The target is a winged helix DNA-binding domain-containing protein from Actinomycetes.

Target sequence: MSDPFPTNGLDDTVHQRHRLGILTIAAETETVEVSYLREALELTPGNLSRHLAVLEEADLIELERGYHGRRPKTWVRITAQGRHALEAELDALRELLRRRA

Starting minibinder sequence: SSLFEAFVGRRGEATPAQARAVARPLLSLVSPGLSPAELAAVRDFFEEARRRFPETGGELLRRFEERARQ

The predicted pose of the binder on its target:
């Protein structure tokens, strides 16, 4: 295919492979540890931190701090708004697929 | 290929794990309600995944085909 796939209607905050991956995993588990996300998505700590900041600023996730023993841990929790945004992204994708069909 | 590039990226921009993470919600689009043309468009994503990442993409394509038979 030589023509670019139209992405009109997709949410720029969600339509990034790293952020889409983060929201997808968090939606399946409700919460997920940051170290797990980094390993599962093969992201550098800086890259992951940047994408988490974008999602948090948009209120799609919340960061929770805690401990396992003496080791500090951070969890990502998807918000209700985050679940809605992910579902809306999939709905928009279905519509784009219909138009190309 | 354009669908894969829009969601995952161009050659060299993503890893197999990242492609798998994007593919998971796309598998949820595979349902009895899809038209044959819509199904073919989703199949194109999984065919490209196999070309880019033979092992991971092959597994993803098999999962797509299994869902498409339902």
């Amino acid at each position: 295919m030589s023509d670019p796939f139209p992405t009109n209607g997709l949410d720029d905050t969600v339509h990034q492979r790293h952020r889409l991956g983060i929201l997808t995993i968090a939606a399946e588990t409700e919460t997920v540890e940051v170290s797990y996300l980094r390993e599962a998505l093969e992201l550098t700590p800086g890259n992951l931190s940047r994408h988490l900041a974008v999602l948090e600023e948009a209120d799609l996730i919340e960061l929770e701090r805690g401990y396992h023993g003496r080791r500090p841990k951070t969890w990502v929790r998807i918000t209700a708004q985050g679940r809605h945004a992910l579902e809306a992204e999939l709905d928009a994708l279905r519509e784009l697929l219909r138009r190309r069909a | 290929s354009s669908l894969f590039e829009a969601f995952v990226g161009r050659r060299g921009e993503a890893t197999p794990a990242q492609a798998r993470a994007v593919a998971r919600p796309l598998l949820s689009l595979v349902s009895p309600g899809l038209s044959p043309a819509e199904l073919a468009a989703v199949r194109d994503f999984f065919e490209e995944a196999r070309r880019r990442f033979p092992e991971t993409g092959g597994e993803l394509l098999r999962r797509f085909e299994e869902r498409a038979r339902q």

All structures here are computed, and every effect on binding is a judgment drawn from the predicted interface, not a measurement.

## Mutant 1: S2V

The starting design is the first parent. S2V replaces a serine in its N-terminal loop that hydrogen bonds to the backbone of target D3 and rests against target F5.

Predicted binding after S2V is on par with that of the parent. Valine keeps no steady contact with the target, which suggests that the serine's contacts contribute little. The edit is not carried forward.

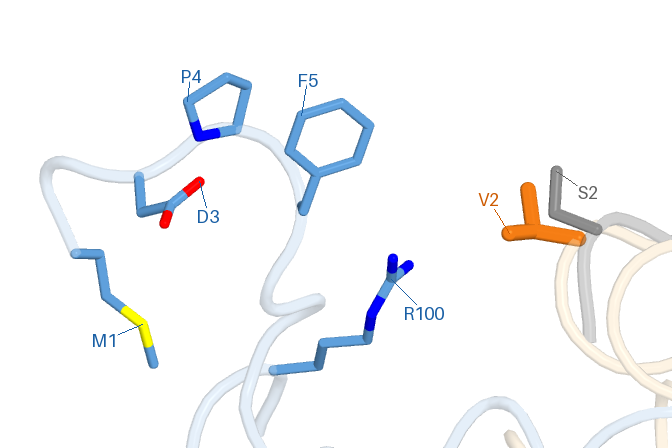
S2V near target D3, P4 and F5, with the old side chain in gray, the new one in orange and target residues in blue. These views use one predicted model apiece and draw its polar contacts as dashes; only those that persist from model to model count as bonds in the text.

## Mutant 2: V8R

Binder V8, in helix 1, hydrogen bonds through its backbone to target R17. V8R gives it a long, positively charged side chain.

Relative to the parent, V8R makes the modelled interaction weaker. The mutant cannot be placed reliably on the target, so repulsion between the new arginine and target R17 is only a possibility. V8 stays.

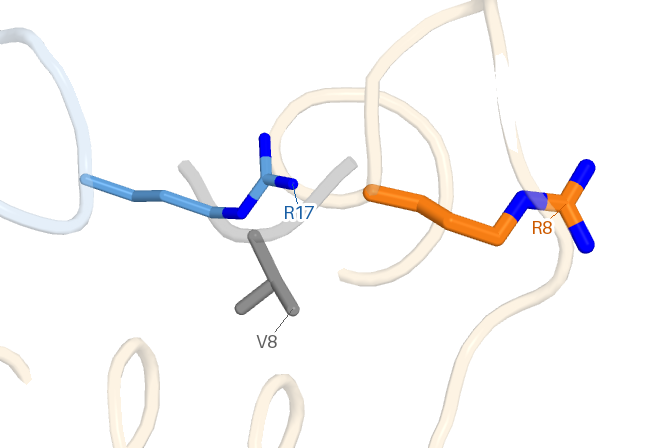
V8R beside target R17.

## Mutant 3: S1E

S1E puts an acidic side chain at the binder's N-terminus, where serine has no consistent target contact.

For the S1E mutant, the predicted strength of binding persists. Its placement on the target is uncertain, however, so no contacts can be assigned to the glutamate. The parent is unchanged.

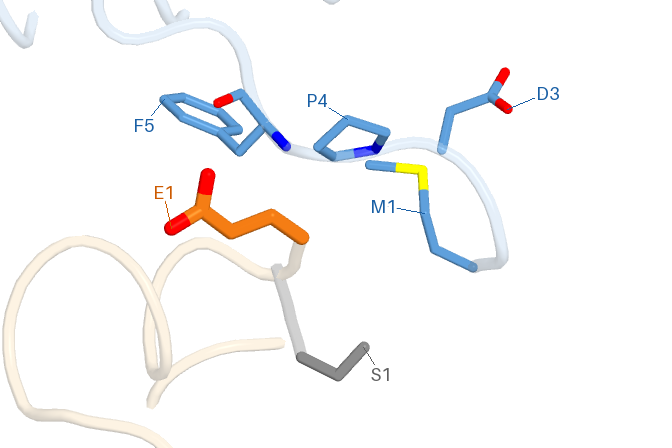
S1E laid onto the parent's pose, near target M1, D3, P4 and F5.

## Mutant 4: S2M

S2M puts a long, nonpolar methionine in place of the binder serine that touches target D3 and F5.

According to the structural model, S2M decreases binding to the target, and no dependable pose emerges. Loss of the serine's hydrogen bond is unlikely to be the whole cause, since valine also loses it and is tolerated. Methionine's length may matter, but there are no contacts to confirm this. S2 stays.

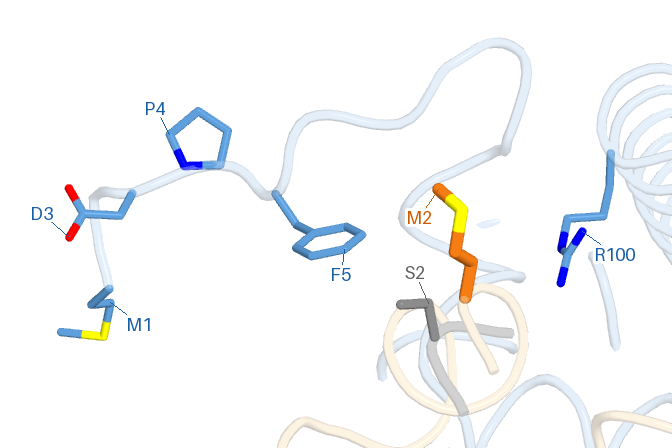
S2M with target M1, D3, P4, F5 and R100.

## Mutant 5: F7L

Binder F7, in helix 1, lies against target L10, H15, L20 and L93. F7L trades its aromatic ring for a smaller, branched hydrophobic side chain.

Computed binding after F7L is better than that of the parent. The binder shifts on the target, and L7 now meets target F5 and L93. The backbone of binder S1 gains a hydrogen bond to target R100, and binder V42 reaches target L97. The smaller side chain probably lets the binder settle more favorably along the target's C-terminal helix. F7L is carried forward.

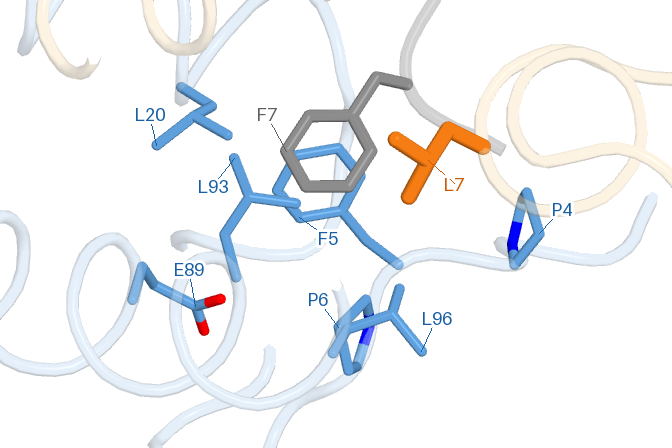
F7L among target F5, L20, L93 and L96.

## Mutant 6: A17Y

Binder A17, in helix 2, only grazes target H18, L41 and E42. A17Y introduces a large aromatic side chain there.

Relative to the parent, A17Y weakens the predicted interaction. The tyrosine does lie against target H18 and E42, so closer contact alone is not enough. Its ring may be too bulky for this end of the helix to sit well. The edit is dropped.

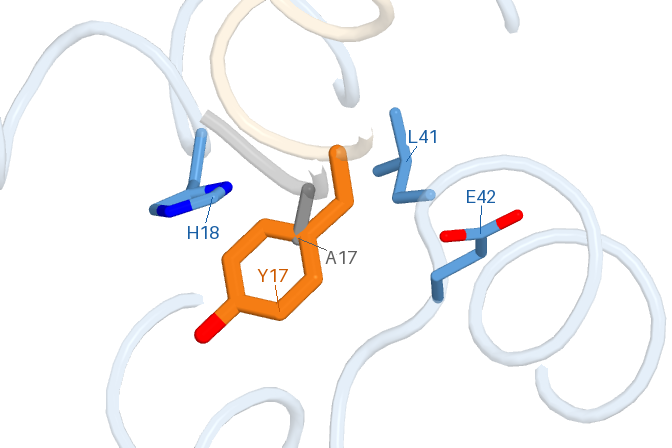
A17Y with target H18, L41 and E42.

## Mutant 7: R24Y

In the parent, R24 of helix 2 leans on target T24 and I25. R24Y exchanges this flexible, charged side chain for an aromatic ring bearing a hydroxyl.

For the R24Y mutant, the expected strength of binding grows greatly. Tyrosine keeps the old contacts, extends to target A40 and L41, and hydrogen bonds to the backbone of A40. Binder R20 and L26 gain contact with target L41 and L97, respectively. Binder Q18 leaves target R17, and binder E38 loses its salt bridge to target R98. Tyrosine seems to suit a mostly nonpolar patch with a backbone hydrogen-bond partner at its edge. R24Y joins F7L in the parent.

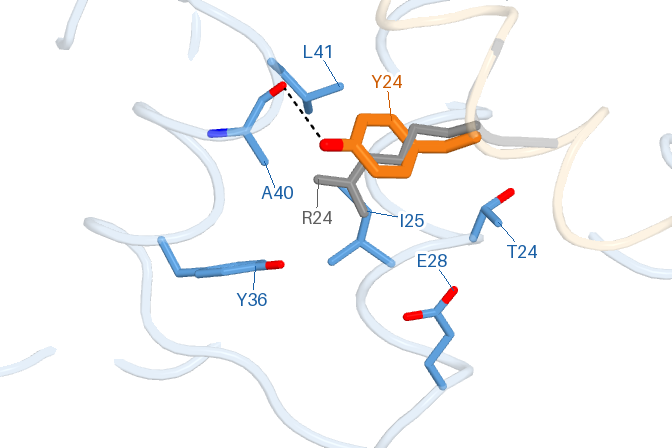
R24Y with target T24, I25, E28, A40 and L41.

## Mutant 8: P32R

Binder P32, at the end of helix 2, makes no lasting contact with the target. P32R replaces its compact ring with a long, basic side chain.

According to the structural model, P32R increases binding. The arginine forms a salt bridge with target E87, which is the likely source of the gain, though removing proline may also steady the end of the helix. The parent is now F7L/R24Y/P32R.

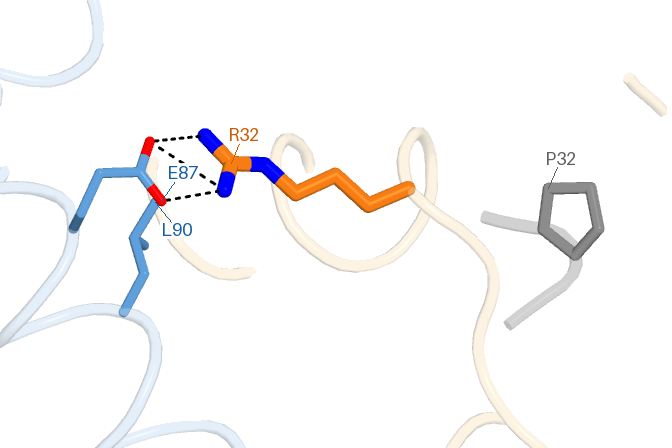
P32R near target E87 and L90, with the old binder laid onto the new pose.

## Mutant 9: L3V

L3V shortens a helix 1 side chain that, in the parent, touches target L97 and R100.

Modelled binding after L3V is about equal to that of the parent. Valine still meets target R100 but no longer reaches L97, and binder A37 loses touch with target A101. These contacts appear dispensable, perhaps because binder L26 and V42 also cover target L97. The parent keeps L3.

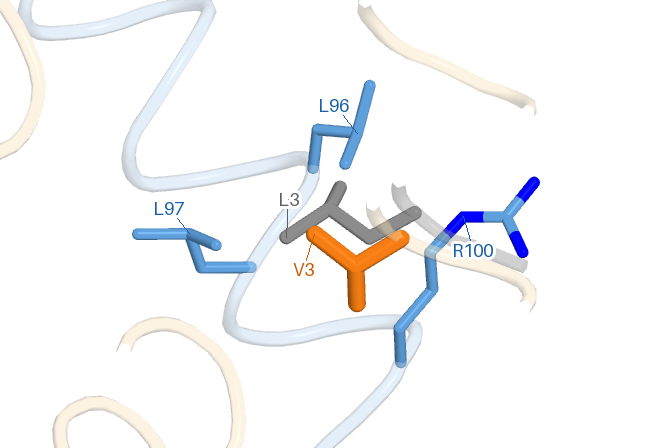
L3V with target L96, L97 and R100.

## Mutant 10: L29E

Binder L29, in helix 2, sits against L90, L93 and R94 of the target's C-terminal helix. L29E substitutes a negatively charged side chain of similar size.

Relative to the parent, L29E makes the computed interaction weaker. Glutamate keeps contact with target L90 and forms a salt bridge with R94, but loses L93. Binder E38 gives up its own salt bridge to target R94, and binder L34 moves from target R94 to L97. The new ion pair thus seems merely to replace an existing one, at the cost of putting a charge among leucines. L29 stays.

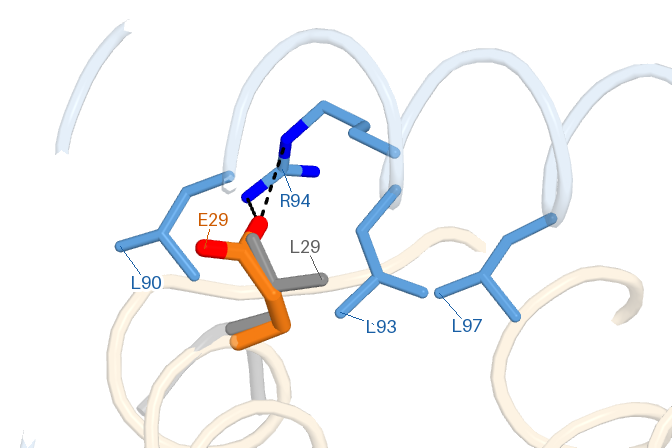
L29E with target L90, L93, R94 and L97.

## Mutant 11: L34Q

Binder L34, in the loop after helix 2, rests on target R94. L34Q makes this position polar.

For the L34Q mutant, the predicted strength of binding shrinks. Glutamine hydrogen bonds to target R94 in place of the nonpolar contact. That bond has to compete with water, and may be worth less than a leucine lying along the arginine's carbon chain. The edit is not kept.

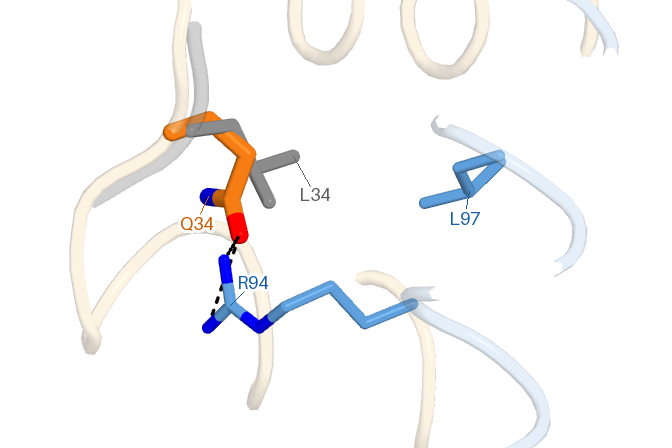
L34Q with target R94 and L97.

## Mutant 12: S1M

In the parent, S1 hydrogen bonds through its backbone to target R100. S1M gives this terminal residue a longer, hydrophobic side chain.

According to the structural model, S1M leaves binding essentially unaffected. Methionine makes the same backbone hydrogen bond and adds no other contact, so the side chain probably matters little. The parent stays as it is.

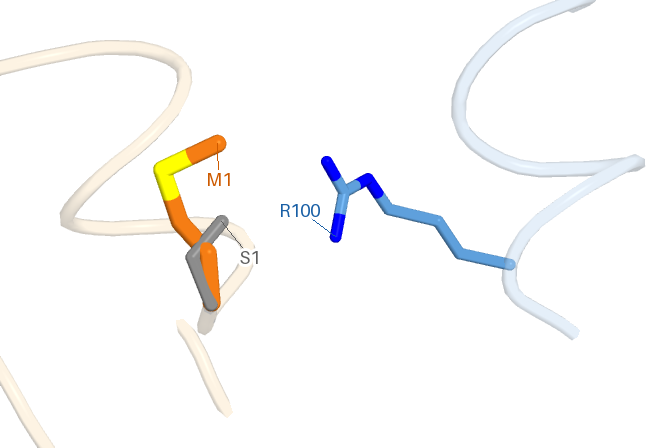
S1M beside target R100.

## Mutant 13: S1E

S1E returns, this time on a parent whose S1 backbone hydrogen bonds to target R100.

Predicted binding after S1E is comparable to that of the parent. The backbone bond remains, but no salt bridge with target R100 appears despite the opposite charges. A side chain at the very end of the binder may be too mobile to hold one. S1 is retained.

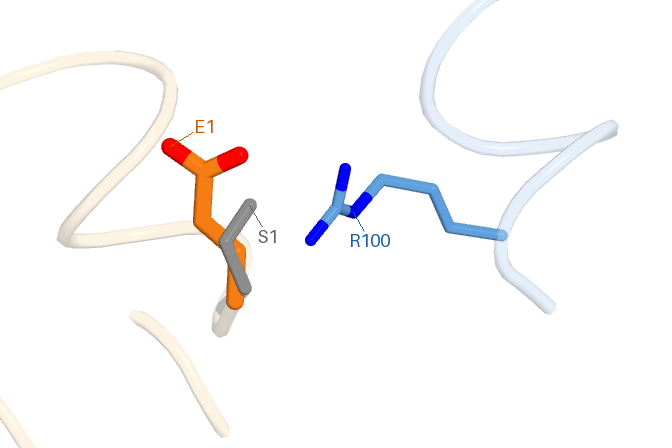
S1E beside target R100.

## Mutant 14: L29P

L29P places proline within helix 2, replacing the binder leucine that contacts target L90, L93 and R94.

Relative to the parent, L29P makes the modelled interaction much weaker. Proline holds no stable contact with the target. Binder Y24 loses both its hydrogen bond and its packing with target A40, and binder A37 parts from target A101. Like glutamate, proline removes the leucine's hydrophobic fit. It also lacks a backbone NH and probably distorts the helix, which would explain the disturbance at Y24. The edit is discarded.

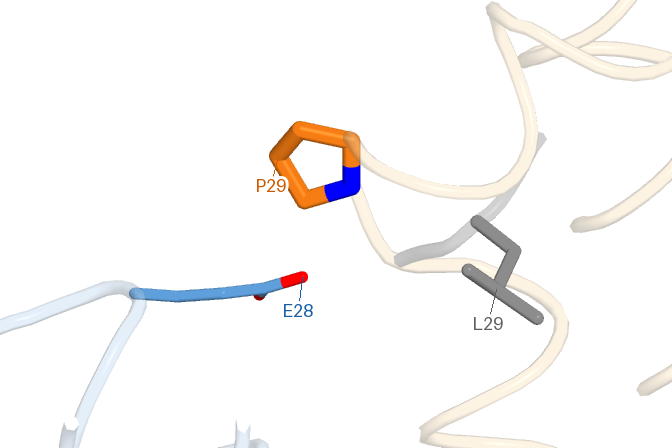
L29P with target E28, the old binder laid onto the new pose.

## Mutant 15: A21L

Binder A21, in helix 2, is tucked against target R17 and H18. A21L enlarges its side chain while keeping it nonpolar.

For the A21L mutant, the computed strength of binding falls. Leucine touches target H18 and L41 but not R17. Binder Y24 no longer packs against target A40, nor binder A37 against target A101. The extra bulk likely nudges the helix out of a close fit that alanine allows. A21 stays.

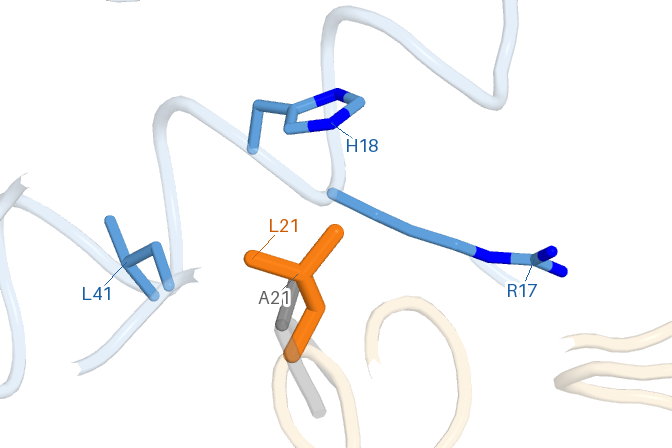
A21L with target R17, H18 and L41.

## Mutant 16: A17S

A17S adds a hydroxyl to the binder alanine in helix 2 that lightly brushes target H18, L41 and E42.

According to the structural model, A17S increases binding to the target. Serine hydrogen bonds to target H18 through both its backbone and its side chain, bonds to the backbone of target L41, and rests against target E42. Elsewhere, binder L3 loses contact with target R100. Taken with A17Y, this suggests a site that rewards a hydroxyl on a short side chain but has little room for a ring. A17S is carried forward.

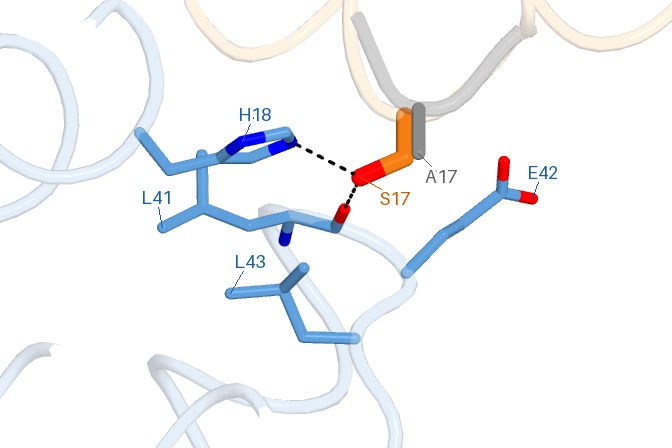
A17S with target H18, L41, E42 and L43.

## What the target wants

The best design overall is F7L/A17S/R24Y/P32R, which is predicted to bind far better than the start and has a confidently modelled interface.

Final sequence: SSLFEALVGRRGEATPSQARAVAYPLLSLVSRGLSPAELAAVRDFFEEARRRFPETGGELLRRFEERARQ

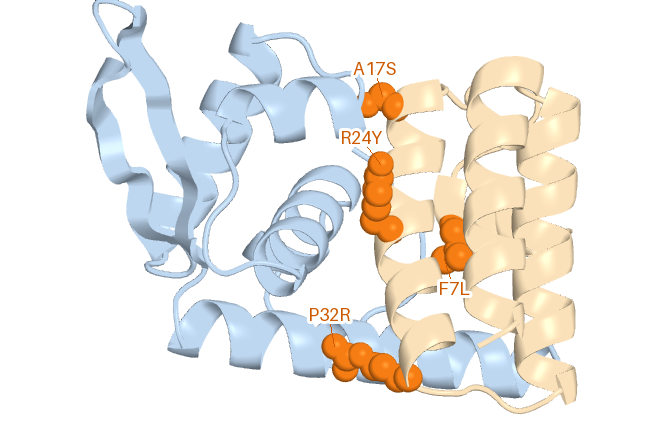
The final complex, with the target in pale blue, the binder in pale orange and the side chains of F7L/A17S/R24Y/P32R as orange spheres.

The predictions favor a binder whose helix 2 carries most of the interface. At binder position 24 they favor tyrosine, which gives the largest gain and both covers target T24, I25, A40 and L41 and bonds to the target backbone. At position 29 they favor leucine, against target L90, L93 and R94. Small side chains do best near target H18, with a hydrogen-bonding serine at position 17 and alanine at 21. At the far end of the helix, arginine at 32 pairs with target E87.

Outside helix 2, leucine is preferred to phenylalanine at binder position 7, where it meets target F5, L93 and L96, and to glutamine at position 34, beside target R94. The binder's N-terminus offers little leverage, as the edits at positions 1 to 3 are neutral apart from the unfavorable S2M.

The predictions argue against bulky side chains at binder positions 17 and 21, arginine at 8, and glutamate or especially proline at 29. In this series, new polar contacts are favored where they add to the existing packing, and disfavored where they replace it.